# Mutating a nanobody against a START-like domain-containing protein

The target is a START-like domain-containing protein from Bacteroidota: MPQQMKQFELEYVLQASQKVIFDRLSNPSGLSEWFADDVNQKGKVYTFIWDGSEQQAELITKKDNRLIRFHWLDSEDEDSYFEFKIEIDALTNDLSLIITDFADEDEIEESIELWDTQIAELKHVLGI

The starting nanobody, numbered sequentially along its chain: EVQLVESGGGLVQAGGSLRLSCVASGIIVEDNYLAWYRQPPGNERDWVATIHGDTIGRADSVKGRFTVSRDNAKNTLYLQMNSLEPEDTATYYCWDRNNKIWGQGTLVTVSS

The predicted pose of the binder on its target:
């Protein structure tokens, strides 16, 4: 059987409003502030640019202010995706950004380190 | 010298709970990237969960059932395992990514 990538999730507590966060997770201009050097969208296809190199993802699901899911078009695992989800704790009103991603077993820790770096940049851009 | 010593493994029936401990020396658990891995019989070692600073990551297969935490005063990392299934049977290892050090492992056996 082909080896499947491993699914994992990360949680980050962010001190910003739901709409402010979601605009940075879903809009090309918002994503280009922290996630990639530039982001363009044509239909359901987002093109992310890092150091002049392009990587394309298809928008799979979008639920305004709650969730956005992408699939990397060059991925060999057709069931893989990366996803941003916002959860608000009903008791504390804390906002959590839940990231779901896929990586080969031996790359999971590096993937977490990369997400930590990118979320640190998101926090920096938002002043939080 | 960095050392990681796991404990808390044992035999448990499906649906049960166990808490694993990893006592560290030579590092400060609050400062390091620490993880739990497990190796099922006859299989490769699989990542289970990570804790570093305020970041917690978990494999999808243990989401909602396993919780990683630490007690900084005891310099100890914990893995709370609930709703255990036979597939959770494995030797569980503590891992310090910063120093590339494994613990000796603790065996967890989940019977149906």
């Amino acid at each position: 059987m082909p080896q499947q990538m491993k699914q994992f999730e990360l949680e980050y507590v962010l001190q910003a409003s739901q709409k402010v966060i979601f605009d940075r997770l879903s809009n090309p201009s918002g994503l280009s502030e922290w996630f990639a050097d530039d982001v363009n969208q044509k239909g359901k296809v987002y093109t992310f640019i890092w150091d002049g190199s392009e990587q394309q993802a298809e928008l799979i699901t979008k639920k305004d202010n709650r969730l956005i899911r992408f699939h990397w078009l060059d991925s060999e695992d057709e069931d893989s995706y990366f996803e941003f989800k916002i959860e608000i704790d009903a008791l504390t009103n804390d906002l959590s950004l839940i990231i779901t991603d896929f990586a080969d077993e031996d790359e999971i820790e590096e993937s977490i380190e990369l997400w930590d770096t990118q979320i640190a940049e998101l926090k920096h851009v938002l002043g939080i | 010298e960095v050392q990681l010593v796991e404990s808390g493994g044992g035999l448990v029936q499906a649906g049960g709970s166990l808490r694993l401990s990893c006592v560290a020396s030579g590092i400060i658990v609050e400062d390091n990237y620490l993880a739990w891995y497990r190796q099922p019989p006859g299989n490769e070692r699989d990542w289970v969960a990570t804790i570093h600073g305020d970041t917690i990551g978990r494999a999808d297969s243990v989401k909602g059932r396993f919780t990683v935490s630490r007690d900084n005063a005891k310099n100890t990392l914990y893995l709370q395992m609930n709703s255990l299934e036979p597939e959770d049977t494995a030797t569980y290892y503590c891992w310090d990514r910063n120093n590339k050090i494994w613990g000796q492992g603790t065996l967890v056996t989940v019977s149906s």

Nothing here is measured in an assay; every structure and every effect on binding is a model's prediction.

## Round 1: T55P+G57R

Q: Could T55P+G57R, both in CDR2, tighten the binder's predicted hold on the target?

A: No, it becomes far looser, with no reliable pose. The binder's T55 rests against target Y12 and D116 and hydrogen-bonds to D116, which proline cannot do. G57 grazes target E9 and L10, where arginine may not fit. Either mutation could be responsible.

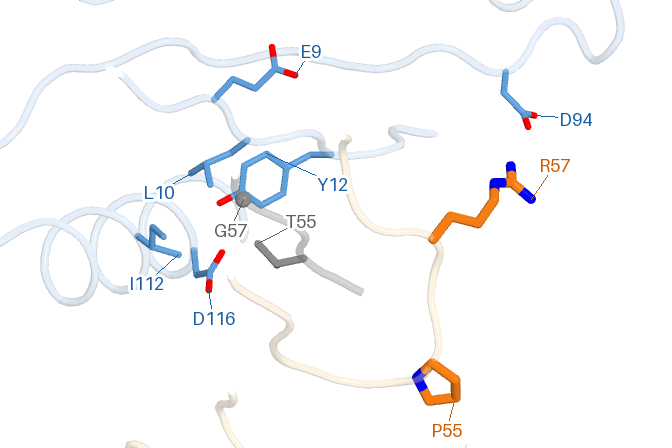
T55P+G57R overlaid on the earlier pose near target E9, L10, Y12 and D116, with old side chains gray, new ones orange and target residues blue. Dashes in these pictures mark polar contacts in a single prediction; some don't hold up in repeat predictions, and the text doesn't count them.

## Round 2: D54S

Q: Judge the D54S variant: does predicted binding drop?

A: No, it holds steady. This CDR2 aspartate has no lasting contact to lose, and serine only brushes target E11. The starting design remains the incumbent.

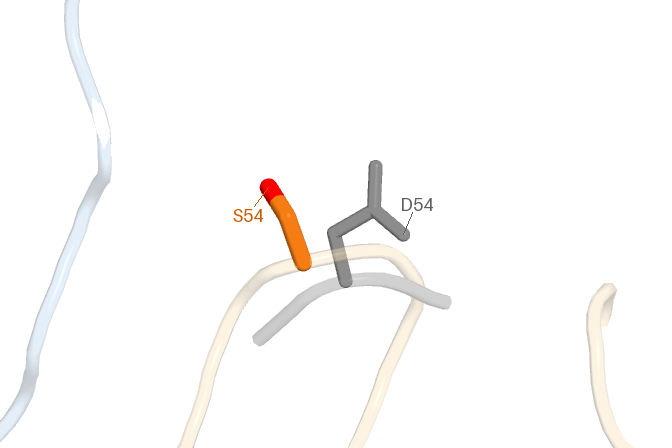
D54S, with no target residue near enough to draw.

## Round 3: I56K+R58K

Q: Can you say whether I56K+R58K raises predicted binding?

A: It does, and this variant becomes the incumbent. In CDR2, I56 only skims the target's E9–E11 strand, whereas K56 hydrogen-bonds backbone to backbone with E11. K58 keeps arginine's backbone bond to E9 but gives up its salt bridge. Longer strand pairing may explain the gain, though neither mutation is isolated.

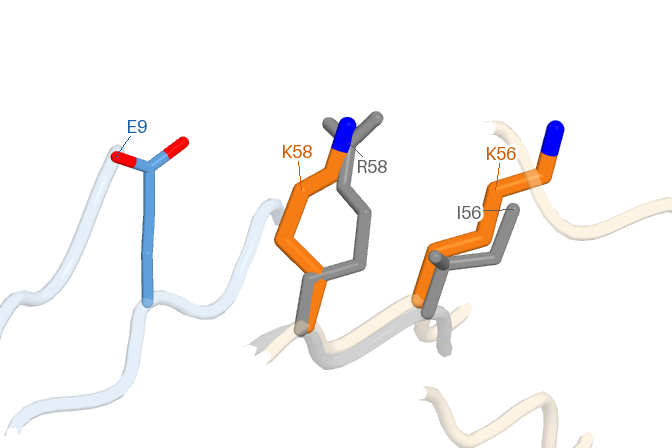
I56K+R58K beside target E9.

## Round 4: Y33F+K58R+R97Q

Q: Does Y33F+K58R+R97Q make a better binder in the model?

A: No, a worse one. R58 forms salt bridges to target E9 and E11, but Q97 in CDR3 trades arginine's bridges to E109 and E113 for a hydrogen bond to E113. In CDR1, F33 stays against target I112 and E113 but leaves E109. Losing a positive charge beside this acidic helix is a plausible cause.

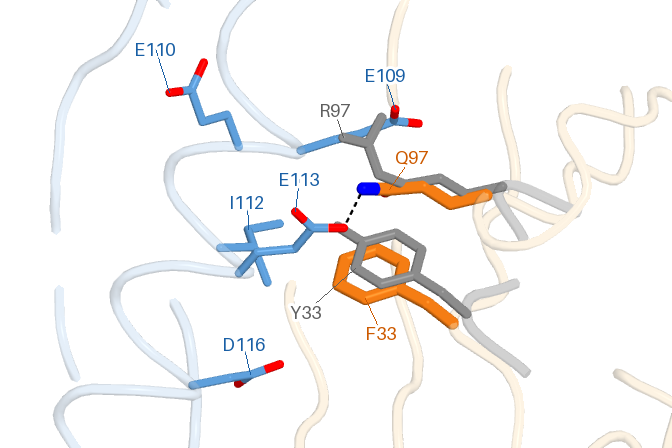
Y33F and R97Q near target E109, I112 and E113.

## Round 5: H52V+K58Y

Q: Could H52V+K58Y give a tighter modelled hold?

A: No, a much looser one, without a dependable placement. Valine cannot make the hydrogen bond from CDR2's H52 to target D116, and tyrosine removes a positive charge beside target E9. Their effects cannot be separated.

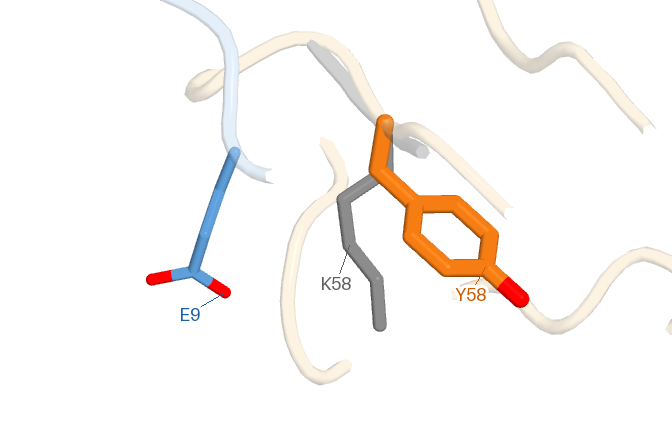
K58Y beside target E9.

## Round 6: Y33V+K58F+R97M

Q: Consider Y33V+K58F+R97M: does computed binding drop?

A: Yes, steeply, and the pose becomes uncertain. Valine removes the ring lying on target E109, I112 and E113, while phenylalanine and methionine strip positive charges facing E9, E109 and E113. Greasy replacements probably suit this acidic surface poorly.

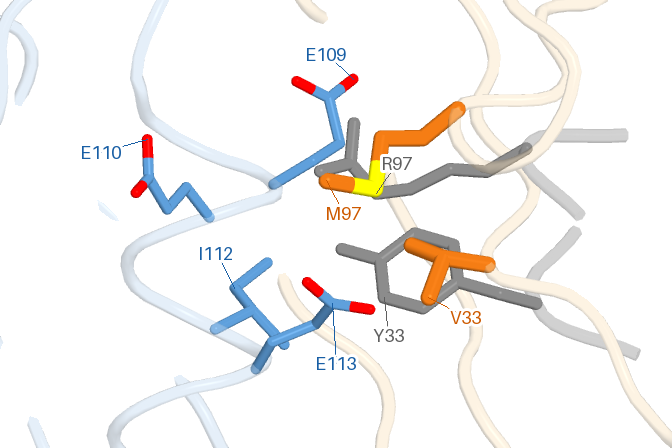
Y33V and R97M near target E109, I112 and E113.

## Round 7: G57S

Q: Can you say whether G57S raises expected binding?

A: It doesn't; it lowers it sharply, leaving no convincing pose. The binder's G57 only grazes target E9 and L10, so lost contacts explain little. Perhaps a polar side chain is unwelcome between the binder residues that pair with the target strand.

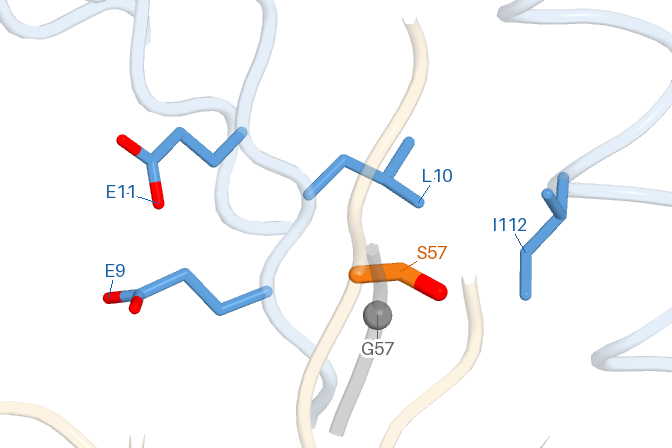
G57S near target E9, L10, E11 and I112.

## Round 8: Y33L+G57Q

Q: Does Y33L+G57Q make a better predicted binder?

A: No, a far worse one that the model cannot place reliably. Leucine replaces the flat ring against the target helix, and glutamine puts another polar group at binder position 57. Given G57S, the latter might suffice.

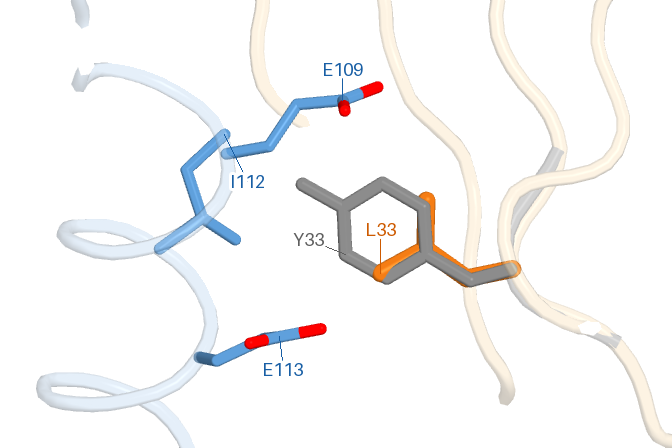
Y33L overlaid on the earlier pose beside target E109, I112 and E113.

## Round 9: Y33F

Q: Could Y33F alone tighten the predicted hold?

A: Yes, and it joins the incumbent. Phenylalanine lies on target E109, I112 and E113 just as tyrosine does, so the contacts don't explain the gain; there may be a benefit in not burying a hydroxyl. The loss in round 4 now points toward the other mutations there.

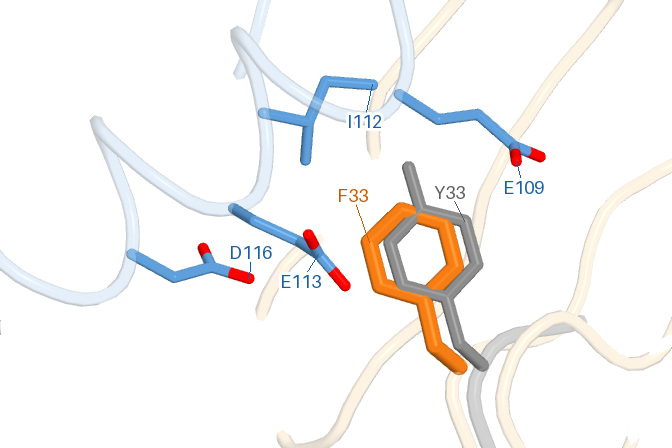
Y33F against target E109, I112 and E113.

## Round 10: N32H+D54S+N99S

Q: Judge N32H+D54S+N99S: does modelled binding fall?

A: No, it stays level, so the incumbent stands. Binder positions 32 in CDR1 and 99 in CDR3 make no persistent contact before or after, and position 54 brushes target E11 either way.

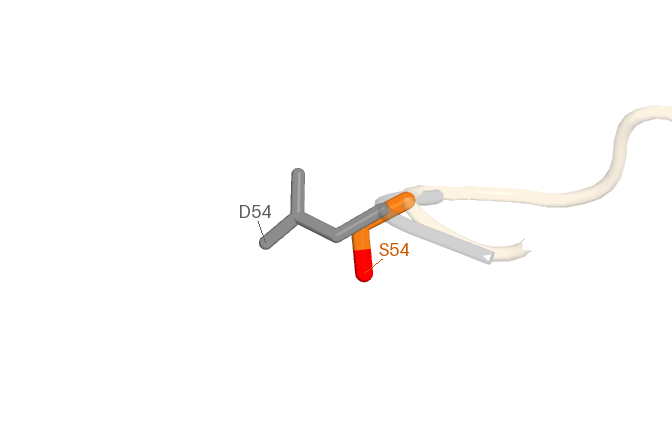
D54S, with no target residue within drawing range.

## Round 11: D54S

Q: Can you say whether D54S alone raises the current incumbent's predicted binding?

A: It doesn't; binding is flat, and the mutation is not kept. Serine adds a glancing touch on target K123 to the one on E11, apparently too little to matter.

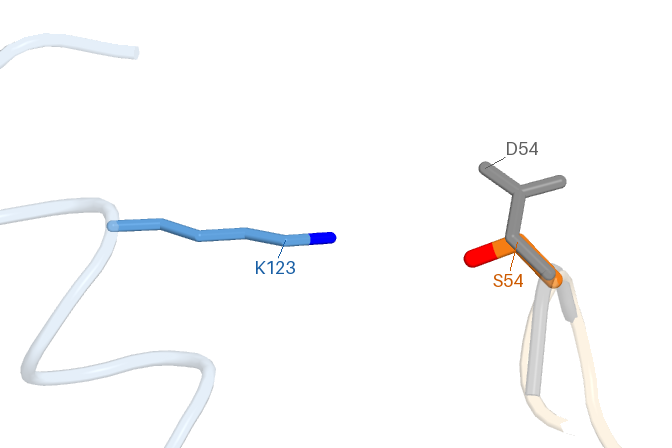
D54S near target K123.

## Round 12: T50D

Q: Does T50D make a better binder in the model?

A: No, a much worse one, lacking a trustworthy pose. T50 in CDR2 sits against target I112. Aspartate probably forces a charge onto that hydrophobic spot, on a helix that is already acidic.

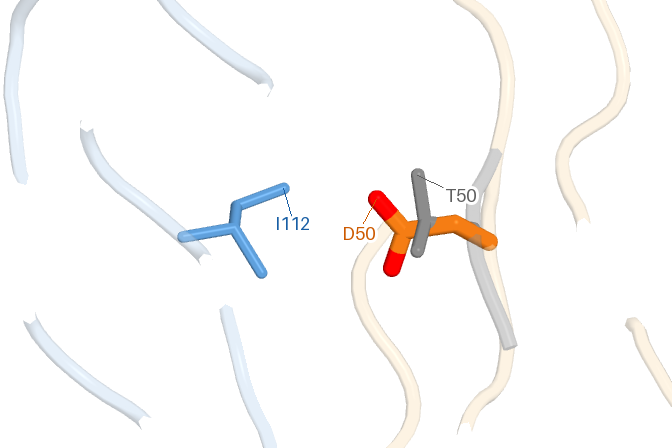
T50D beside target I112.

## Round 13: N32H+H52N+D54Y

Q: Could N32H+H52N+D54Y give a tighter computed hold?

A: Yes, and all three enter the incumbent. N52 preserves histidine's hydrogen bond to target D116, Y54 now leans on D116, and H32 stays out of contact. The binder's T55 switches its hydrogen bond from D116 to the backbone of target E11. The added packing and the shifted bond may both help, but no single mutation can claim the credit.

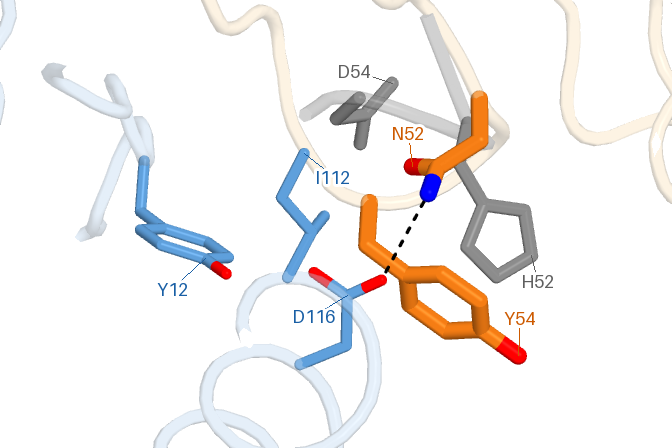
H52N and D54Y near target Y12, I112 and D116.

## Round 14: G57A

Q: Consider G57A: does predicted binding drop?

A: No, it holds steady, and the incumbent keeps glycine. Where glycine barely reaches the target strand, alanine's methyl nestles against target L10 and I112. These hydrophobic neighbours may explain why alanine is tolerated while serine, in an earlier background, is not.

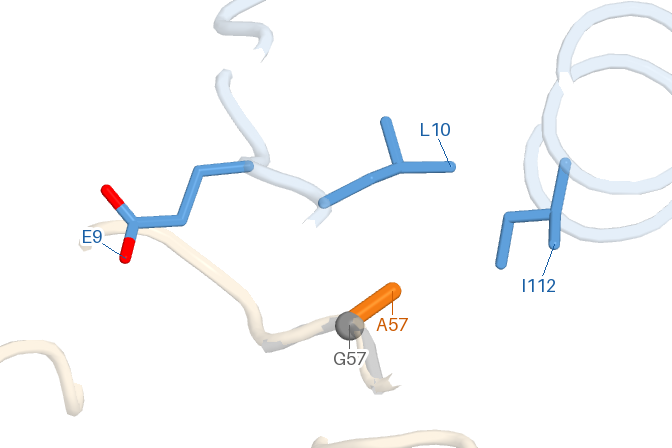
G57A near target E9, L10 and I112.

## Round 15: F33Y+W95H

Q: Can you say whether F33Y+W95H raises modelled binding?

A: It doesn't; it lowers it. Y33 gains a hydrogen bond to the backbone of target E109, and the binder's W47 also meets E109. But H95 in CDR3 scarcely reaches that glutamate, losing tryptophan's hydrogen bond, and R97 loses its bridge to it. These losses likely matter, as may reversing the helpful Y33F.

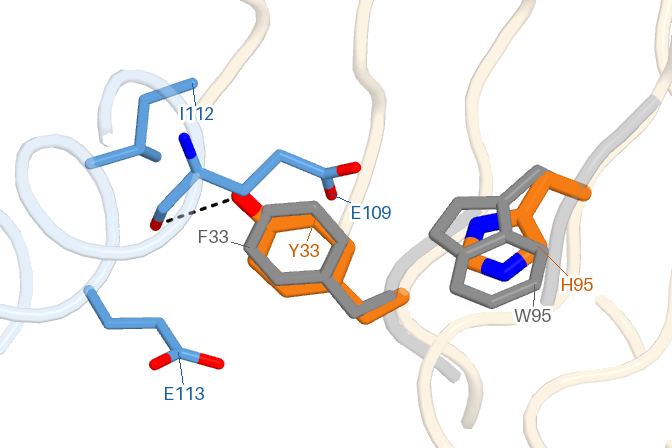
F33Y+W95H near target E109, I112 and E113.

## Round 16: T55L

Q: Does T55L make a better predicted binder?

A: No, a far worse one. Leucine lies against target L10 and Y12, but threonine's hydrogen bond to the E11 backbone disappears, and the binder's Y54 comes away from D116. Extra hydrophobic contact apparently cannot replace a small polar anchor.

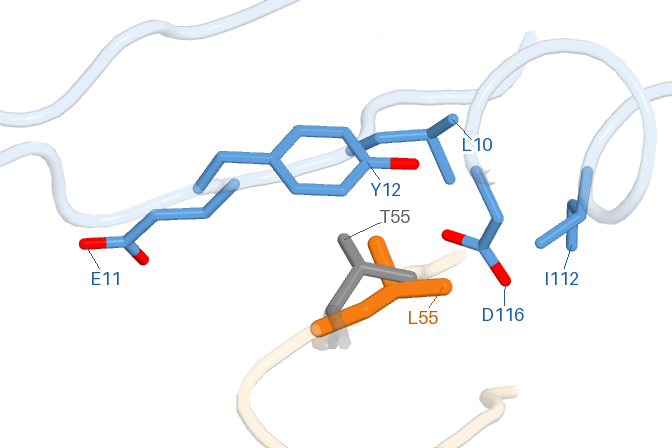
T55L among target L10, E11, Y12, I112 and D116.

## The resulting design

The best design carries N32H+Y33F+H52N+D54Y+I56K+R58K, has a confidently modelled interface and is predicted to bind far better than the start: EVQLVESGGGLVQAGGSLRLSCVASGIIVEDHFLAWYRQPPGNERDWVATINGYTKGKADSVKGRFTVSRDNAKNTLYLQMNSLEPEDTATYYCWDRNNKIWGQGTLVTVSS

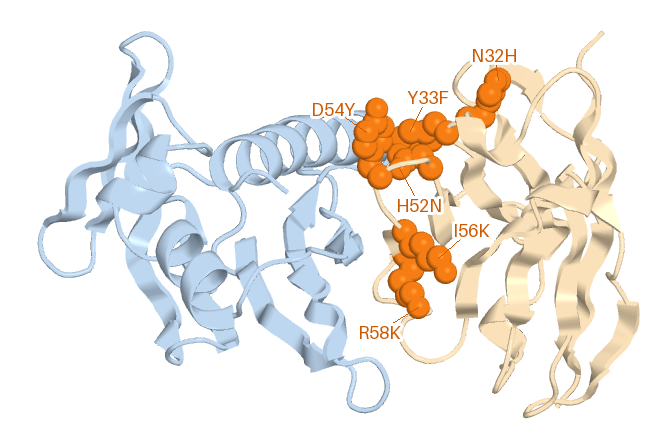
The whole final complex, with the target pale blue, the binder pale orange and side chains that differ from the start as orange spheres.

## What this target wants

Along the target's Q7–Y12 strand, the predictions favor backbone pairing, supplied by the binder's K56, K58 and D60, with a small hydrogen-bonding threonine at 55 and glycine or alanine at 57. Framework residues contribute too, though no round varies them: K63 forms a salt bridge with target E9, and W47 covers F8, I108 and I112.

On the target's acidic helix, they favor binder phenylalanine at 33 and an uncharged threonine at 50 against I112, hydrogen-bond donors W95 and Y37 toward E109, and a positive R97 bridging E109 and E113. Target D116 is best served by a hydrogen-bonding residue at 52, with tyrosine at 54 alongside. Binder positions 32 and 99 appear permissive.

The predictions argue against aspartate at 50, leucine at 55 and polar side chains at 57. Less certainly, because these changes only come in combinations, they disfavor removing the ring at 33, shrinking W95, or neutralizing 58 or 97.